Researcher: The target is a helix-turn-helix domain-containing protein from Catenibacterium: MLTIKQIRVGADLTLKSASELCGCSIPTFQKWEEEPRKMELGAFSNLVDYYNKKNPTRQILYTDVEF

The starting binder is this nanobody: QVQLQESGGGLVQAGGSLRLSCAASGSSFSSRNFGWYRQAPGKQRELLASINRVGNTLYADSVKDRFTISRDNAKNTVYLQINSLKPEDTAVYYCNSGRPGLRDSGDDYWGQGTQVTVSS

Computed backbone of the complex, before any changes:
């Protein structure tokens, strides 16, 4: 199971670039890493899609993520 | 403990087609993601296509019009159909397998490669 932080780091994203990708503030993205069940679905979809493009032979499904 | 063996390469005229196969031995085929790479002499190995464990695919832009990746879980085999071949497609083609998630987990396997040579 992967955490939101592990997905961000595995996609080579900083908190700044991840927040830009997901359309939120840096503190909001940090909160989502701490409380993943609060993460907006659209933001989560963007993060996973970006991760899978960066890691094409290690692609994840939503069900691989720990909430 | 996954072993990967590529086959189906060979010499083909420009404009021709080949179907490459990657036979996987081991107990985890259905839980693994697969990719095809190639490497021409003096060049870096490049990703061509990948397929995840539910059949979703990604392609490099350079080949997405001509190459198709697929998998057959019953036969523990991954395929790469390569059409409209050009001399610049000449390379060793490699199958790769990883599990979903962290790329430095040490659970990443490569085959020995199969040579594809495209004559003019």

How does it sit?

Modeller: Mainly against the target's loop from Pro56 to Leu61, numbering each chain sequentially. The binder's CDR1 and framework meet target Pro56, Thr57 and Gln59, CDR2 runs along the loop to Asp64, and CDR3 hydrogen-bonds to target Arg58. All structures and effects on binding here are computed, with no experiment behind them.

Researcher: Take Gly98Ala with Leu102Ser in CDR3. Gly98 grazes target Thr57, while Leu102 packs against target Leu2 and Gln6. Is this variant predicted to bind less well?

Modeller: No, about as well. Ala98 packs against target Arg58, and Ser102 keeps a backbone hydrogen bond to it but gives up the leucine's packing. Gains and losses may cancel, and the start remains the baseline.

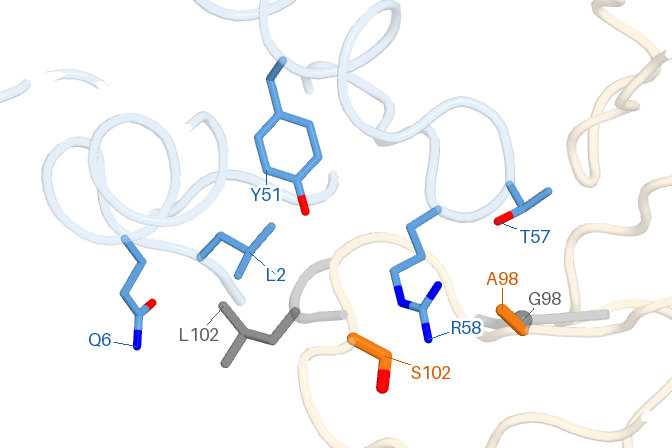
Gly98Ala and Leu102Ser near target Leu2, Gln6 and Arg58, with old side chains gray, new ones orange and target residues blue. These views use one predicted model apiece and draw its polar contacts as dashes; some don't hold up in repeat predictions, and the text doesn't count them.

Researcher: Does Gly98Glu with Pro100Leu help or hurt? Pro100 rests on target Ile60.

Modeller: It hurts predicted binding, leaving no reliable pose. Glutamate may crowd the interface, or CDR3 may need proline's rigidity.

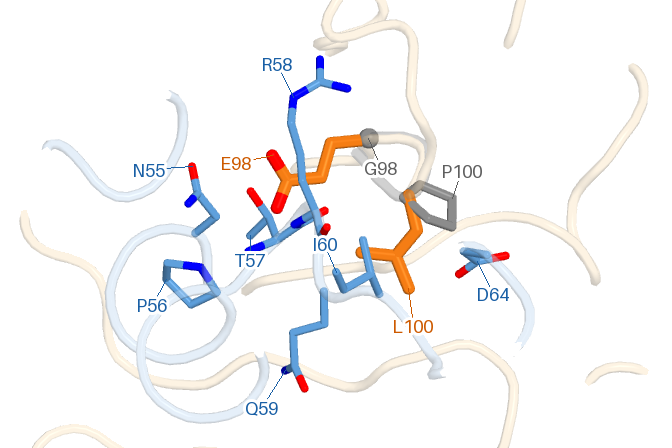
Gly98Glu and Pro100Leu on the earlier pose, near target Thr57 and Ile60.

Researcher: Asn52 packs against target Gln59, Arg53 forms a salt bridge with target Asp64, and Gly101 hydrogen-bonds to target Tyr51 and Arg58. Do Asn52Arg, Arg53Glu and Gly101Ser tighten or loosen the modelled complex?

Modeller: They loosen it, and the placement becomes uncertain. Glu53 could repel target Asp64, though any of the three might be responsible.

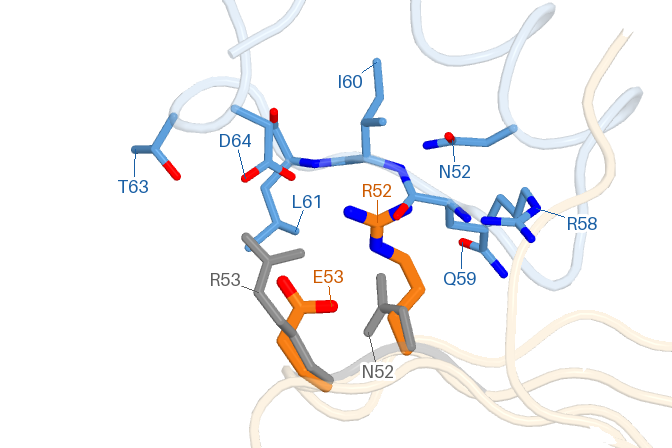
Asn52Arg and Arg53Glu on the earlier pose, near target Gln59 and Asp64.

Researcher: Leu58 lies against target Pro56 and Gln59. Is predicted binding weaker with Leu58Trp, Arg53Ser and Gly101Ala?

Modeller: Yes, with no dependable pose. Serine cannot form the salt bridge and tryptophan may be too bulky, but their effects aren't separable.

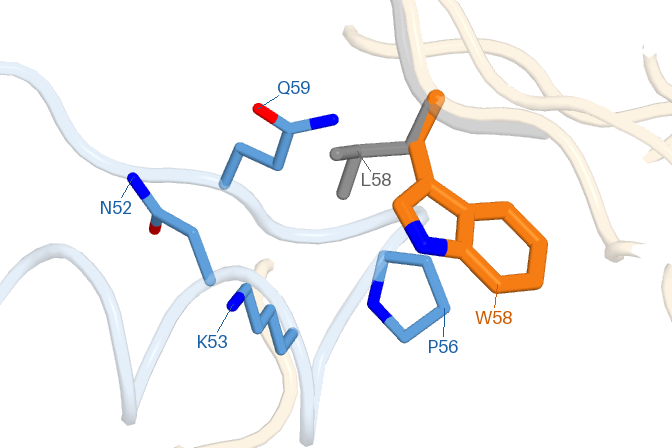
Leu58Trp on the earlier pose, near target Pro56 and Gln59.

Researcher: Does Leu58Ile alone, at that same patch, help or hurt?

Modeller: Neither, in the prediction. Isoleucine keeps both contacts and also touches the target's Asn52, apparently an equivalent hydrophobic fit. The baseline stays.

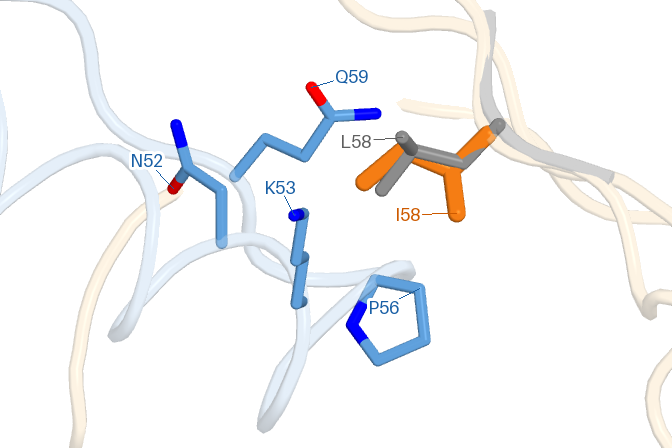
Leu58Ile beside target Asn52, Pro56 and Gln59.

Researcher: Asn52Val and Leu102Lys replace residues that pack against target Gln59 and Leu2, respectively. Is the modelled complex tighter or looser?

Modeller: Looser, and its geometry is unclear. Branched valine may fit poorly, or lysine's charge may be unwelcome near target Leu2 and Arg58.

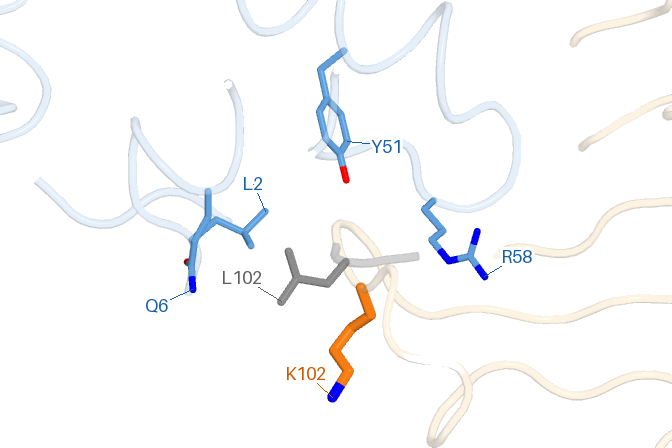
Leu102Lys near target Leu2, Gln6 and Arg58.

Researcher: Arg99 hydrogen-bonds to target Arg58 through its backbone. Is Arg99Tyr, with Asn52Lys beside target Gln59, predicted to bind less well?

Modeller: Yes, and no convincing pose emerges. Larger or branched residues at binder position 52 may lack room, though each has come with other mutations.

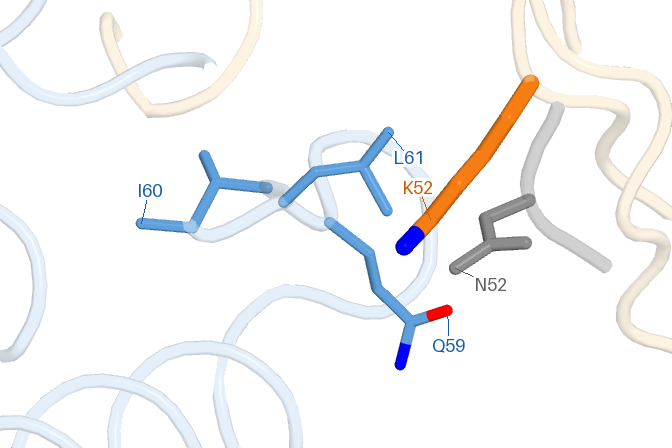
Asn52Lys near target Gln59, Ile60 and Leu61.

Researcher: Does combining Leu58Ile, Gly98Ala and Leu102Ser, at the sites near target Pro56, Thr57 and Leu2, help or hurt?

Modeller: It helps predicted binding, and this becomes the baseline. Ile58 holds target Pro56 and Gln59, Ala98 meets target Arg58, and the binder's Asn33, Leu47 and Ser50 gain contacts with target Thr57. Small benefits may add up, since neither part helps separately.

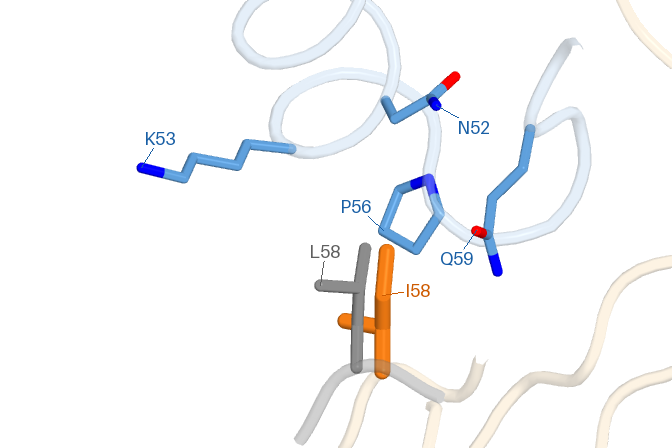
Leu58Ile beside target Pro56 and Gln59.

Researcher: Ser50 hydrogen-bonds to the backbone of target Pro56, and Ser105 brushes target Arg58. Do Ser50Asn and Ser105Thr tighten or loosen the modelled complex?

Modeller: They loosen it greatly, with no trustworthy pose. Ser50 sits close against the loop, so crowding there seems the likelier cause.

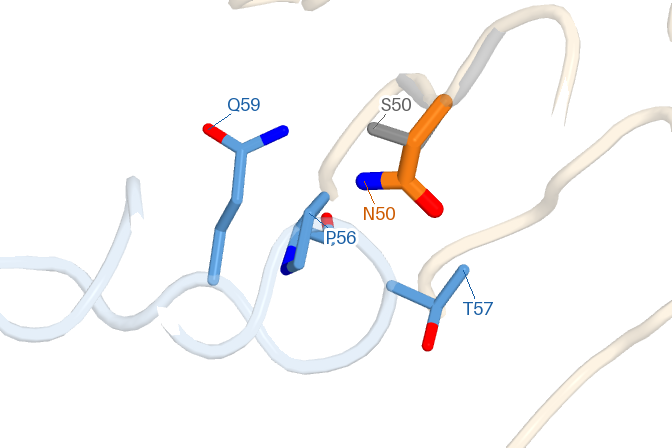
Ser50Asn on the earlier pose, near target Pro56, Thr57 and Gln59.

Researcher: Val54 packs against target Leu61, and Asp108 forms a salt bridge with target Arg58. Do Val54Met and Asp108Gln weaken predicted binding?

Modeller: Yes, severely, leaving the pose unresolved. Glutamine removes the charge that pairs with the arginine, although the longer methionine could also contribute.

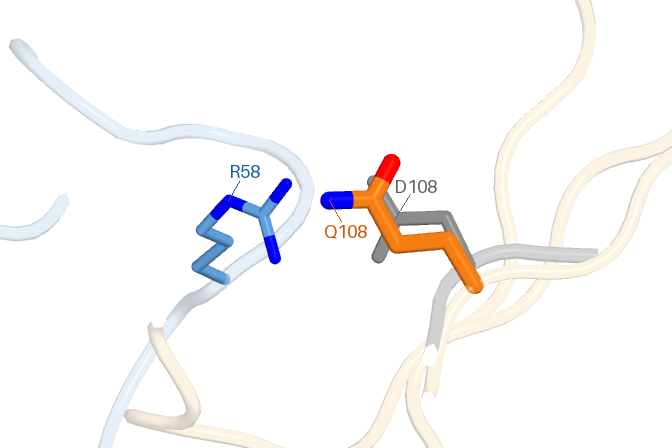
Asp108Gln on the earlier pose, near target Arg58.

Researcher: Asn96 only skims target Thr57, while Arg103 reaches target Val9 and Gly10. Does Asn96Ala with Arg103Ser help or hurt?

Modeller: It helps in the model, and both carry forward. Neither new residue touches the target consistently, so contacts don't explain the gain.

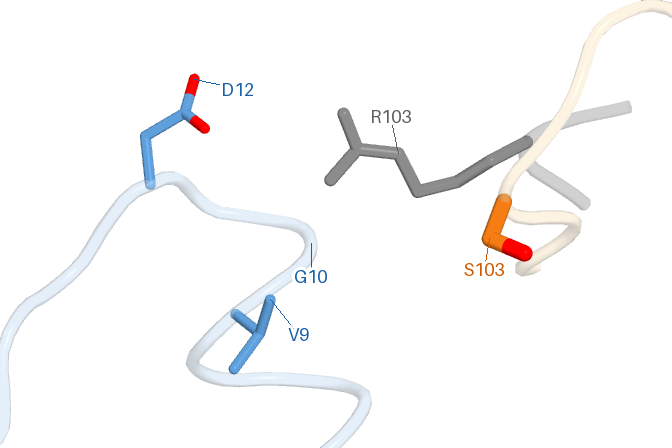
Arg103Ser near target Val9, Gly10 and Asp12.

Researcher: Ser50 now hydrogen-bonds to target Pro56 and Gln59. Does Ser50Thr tighten or loosen the modelled complex?

Modeller: It loosens it sharply. Threonine makes the same contacts, so they offer no explanation. Perhaps even an extra methyl strains this site, which would also fit the asparagine result.

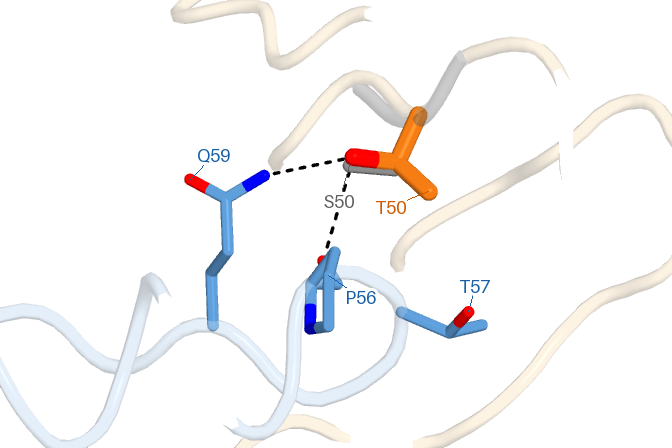
Ser50Thr beside target Pro56, Thr57 and Gln59.

Researcher: Asn33 hydrogen-bonds to the backbone of target Thr57 and Gln59, and Ile58 covers target Pro56. Is Asn33Tyr with Ile58Leu predicted to bind less well?

Modeller: Yes, far less well, without a credible pose. Leucine is tolerated in earlier designs, so suspicion falls on tyrosine, whose ring probably cannot reproduce those short-range bonds.

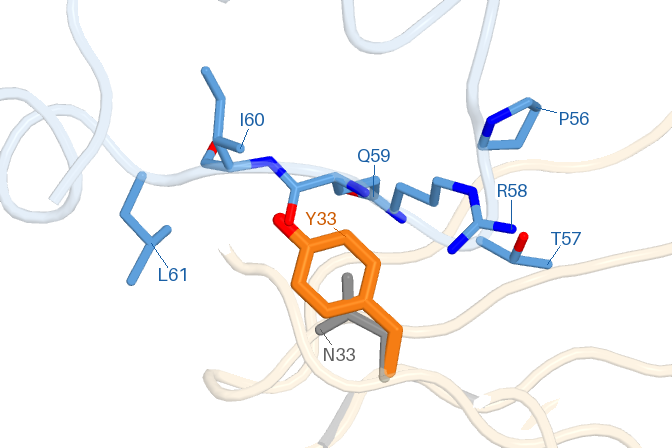
Asn33Tyr on the earlier pose, near target Thr57 and Gln59.

Researcher: The binder's Asn52 both packs against and hydrogen-bonds to target Gln59. Does Asn52Gly help or hurt?

Modeller: It helps predicted binding greatly, giving a new baseline. Gly52 hardly meets target Gln59, but the binder's Asn56 gains a hydrogen bond to it, and Ala98 packs against target Thr57 as some packing elsewhere drops away. Extra room or backbone freedom may let CDR2 settle, consistent with the results for arginine, valine and lysine.

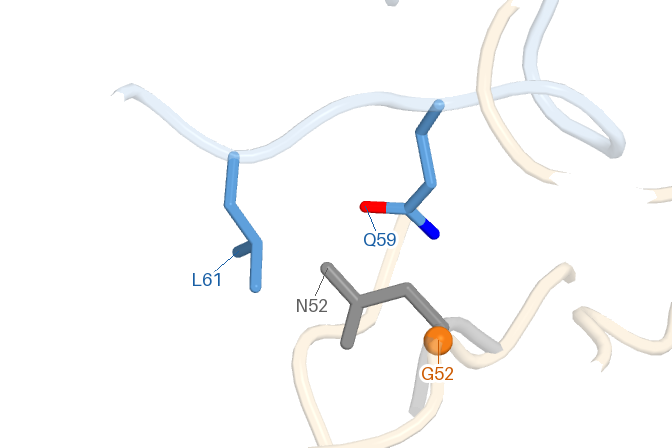
Asn52Gly near target Gln59 and Leu61.

Researcher: Gly35 lightly touches target Thr57, and Ile58 packs against target Asn52, Pro56 and Gln59. Do Gly35Ala and Ile58Ser tighten or loosen the modelled complex?

Modeller: They loosen it considerably. Ala35 packs against target Thr57, but Ser58 only grazes target Gln59, and binder Asn56 loses its backbone bond there. Serine is probably too small and polar for the patch, though alanine may share the blame.

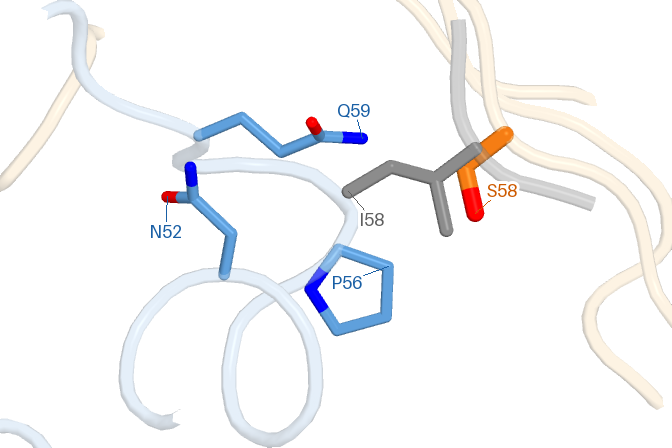
Ile58Ser near target Asn52, Pro56 and Gln59.

Researcher: Pro100 now makes only glancing contact with target Arg58 to Ile60 and Asp64. Does Pro100Gly weaken predicted binding?

Modeller: Yes, greatly, and the pose becomes doubtful. Proline probably holds CDR3 in shape, something neither glycine nor leucine would do.

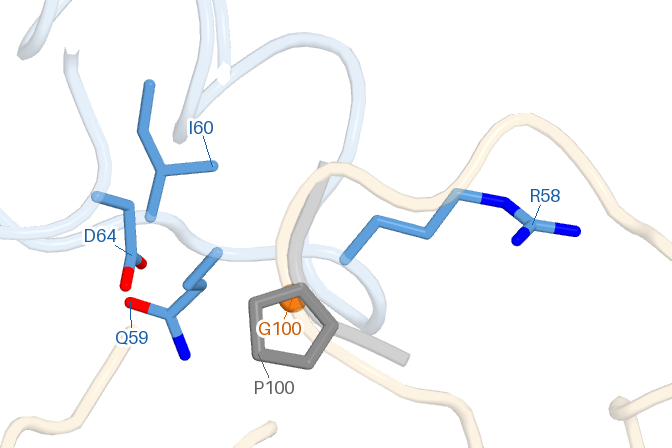
Pro100Gly near target Arg58, Gln59, Ile60 and Asp64.

Researcher: Ser102 has a backbone hydrogen bond to target Arg58. Does the reversion Ser102Leu help or hurt?

Modeller: It hurts predicted binding. Leucine regains packing against target Leu2 and Gln6, but that backbone bond disappears, although Ser103 gains a bond to the arginine. Leucine makes the backbone bond in the starting design, so its cost may depend on the surrounding loop.

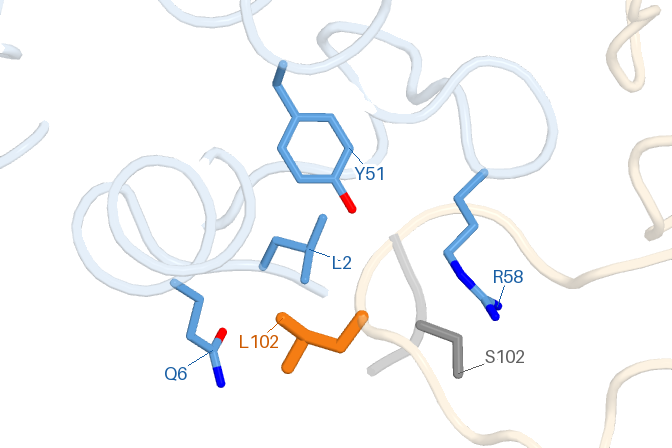
Ser102Leu near target Leu2, Gln6 and Arg58.

Researcher: Ile58 sits on the patch around target Pro56, and Ala96 just reaches target Thr57. Do Ile58Lys and Ala96Asn tighten or loosen the modelled complex?

Modeller: They loosen it substantially. Lys58 scarcely touches target Gln59, Asn96 adds little, and the binder's Tyr37 and Asn56 each lose a hydrogen bond. As with serine, lost hydrophobic packing is plausible, though the lysine is not isolated.

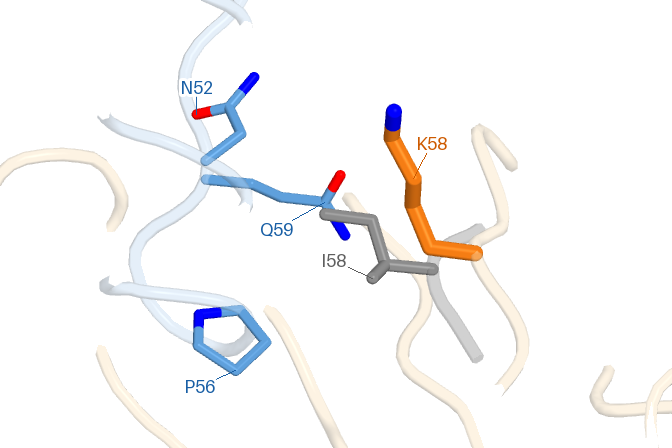
Ile58Lys near target Asn52, Pro56 and Gln59.

Researcher: Which design comes out best?

Modeller: The one carrying Asn52Gly, Leu58Ile, Asn96Ala, Gly98Ala, Leu102Ser and Arg103Ser. It has a confidently modelled interface and is predicted to bind far better than the start: QVQLQESGGGLVQAGGSLRLSCAASGSSFSSRNFGWYRQAPGKQRELLASIGRVGNTIYADSVKDRFTISRDNAKNTVYLQINSLKPEDTAVYYCASARPGSSDSGDDYWGQGTQVTVSS

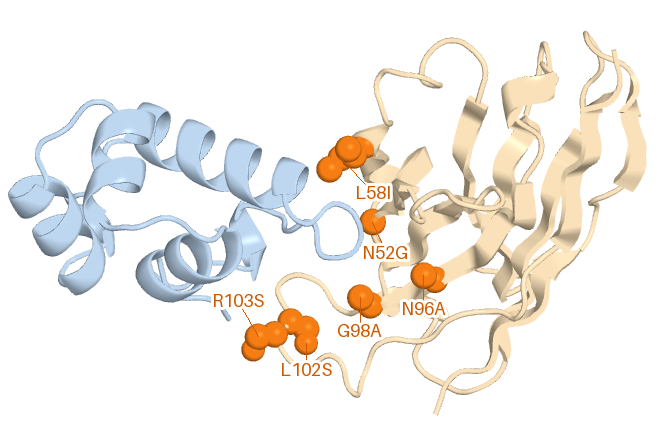
The final complex, with the target pale blue, the binder pale orange and changed side chains as orange spheres.

Researcher: What does this target want from a binder?

Modeller: The predictions favor a close fit around its Pro56 to Leu61 loop. On the binder, that means compact hydrogen-bonding residues at Asn33 and Ser50, supported by Tyr37 and Asn56, and hydrophobic packing from Leu47, Val54 and Ile58. Arg53 and Asp108 complement target Asp64 and Arg58, though neither is changed alone. Glycine is favored at binder position 52, proline at 100 and serine at 102, with alanine at 96 and 98 and serine at 103 supported only in combination.

The predictions argue against enlarging binder positions 33, 50 or 52, putting polar residues at 58, removing the salt bridges, or making CDR3 more flexible at 100. Extra contacts alone are a poor guide here, since each predicted gain involves trimming a side chain.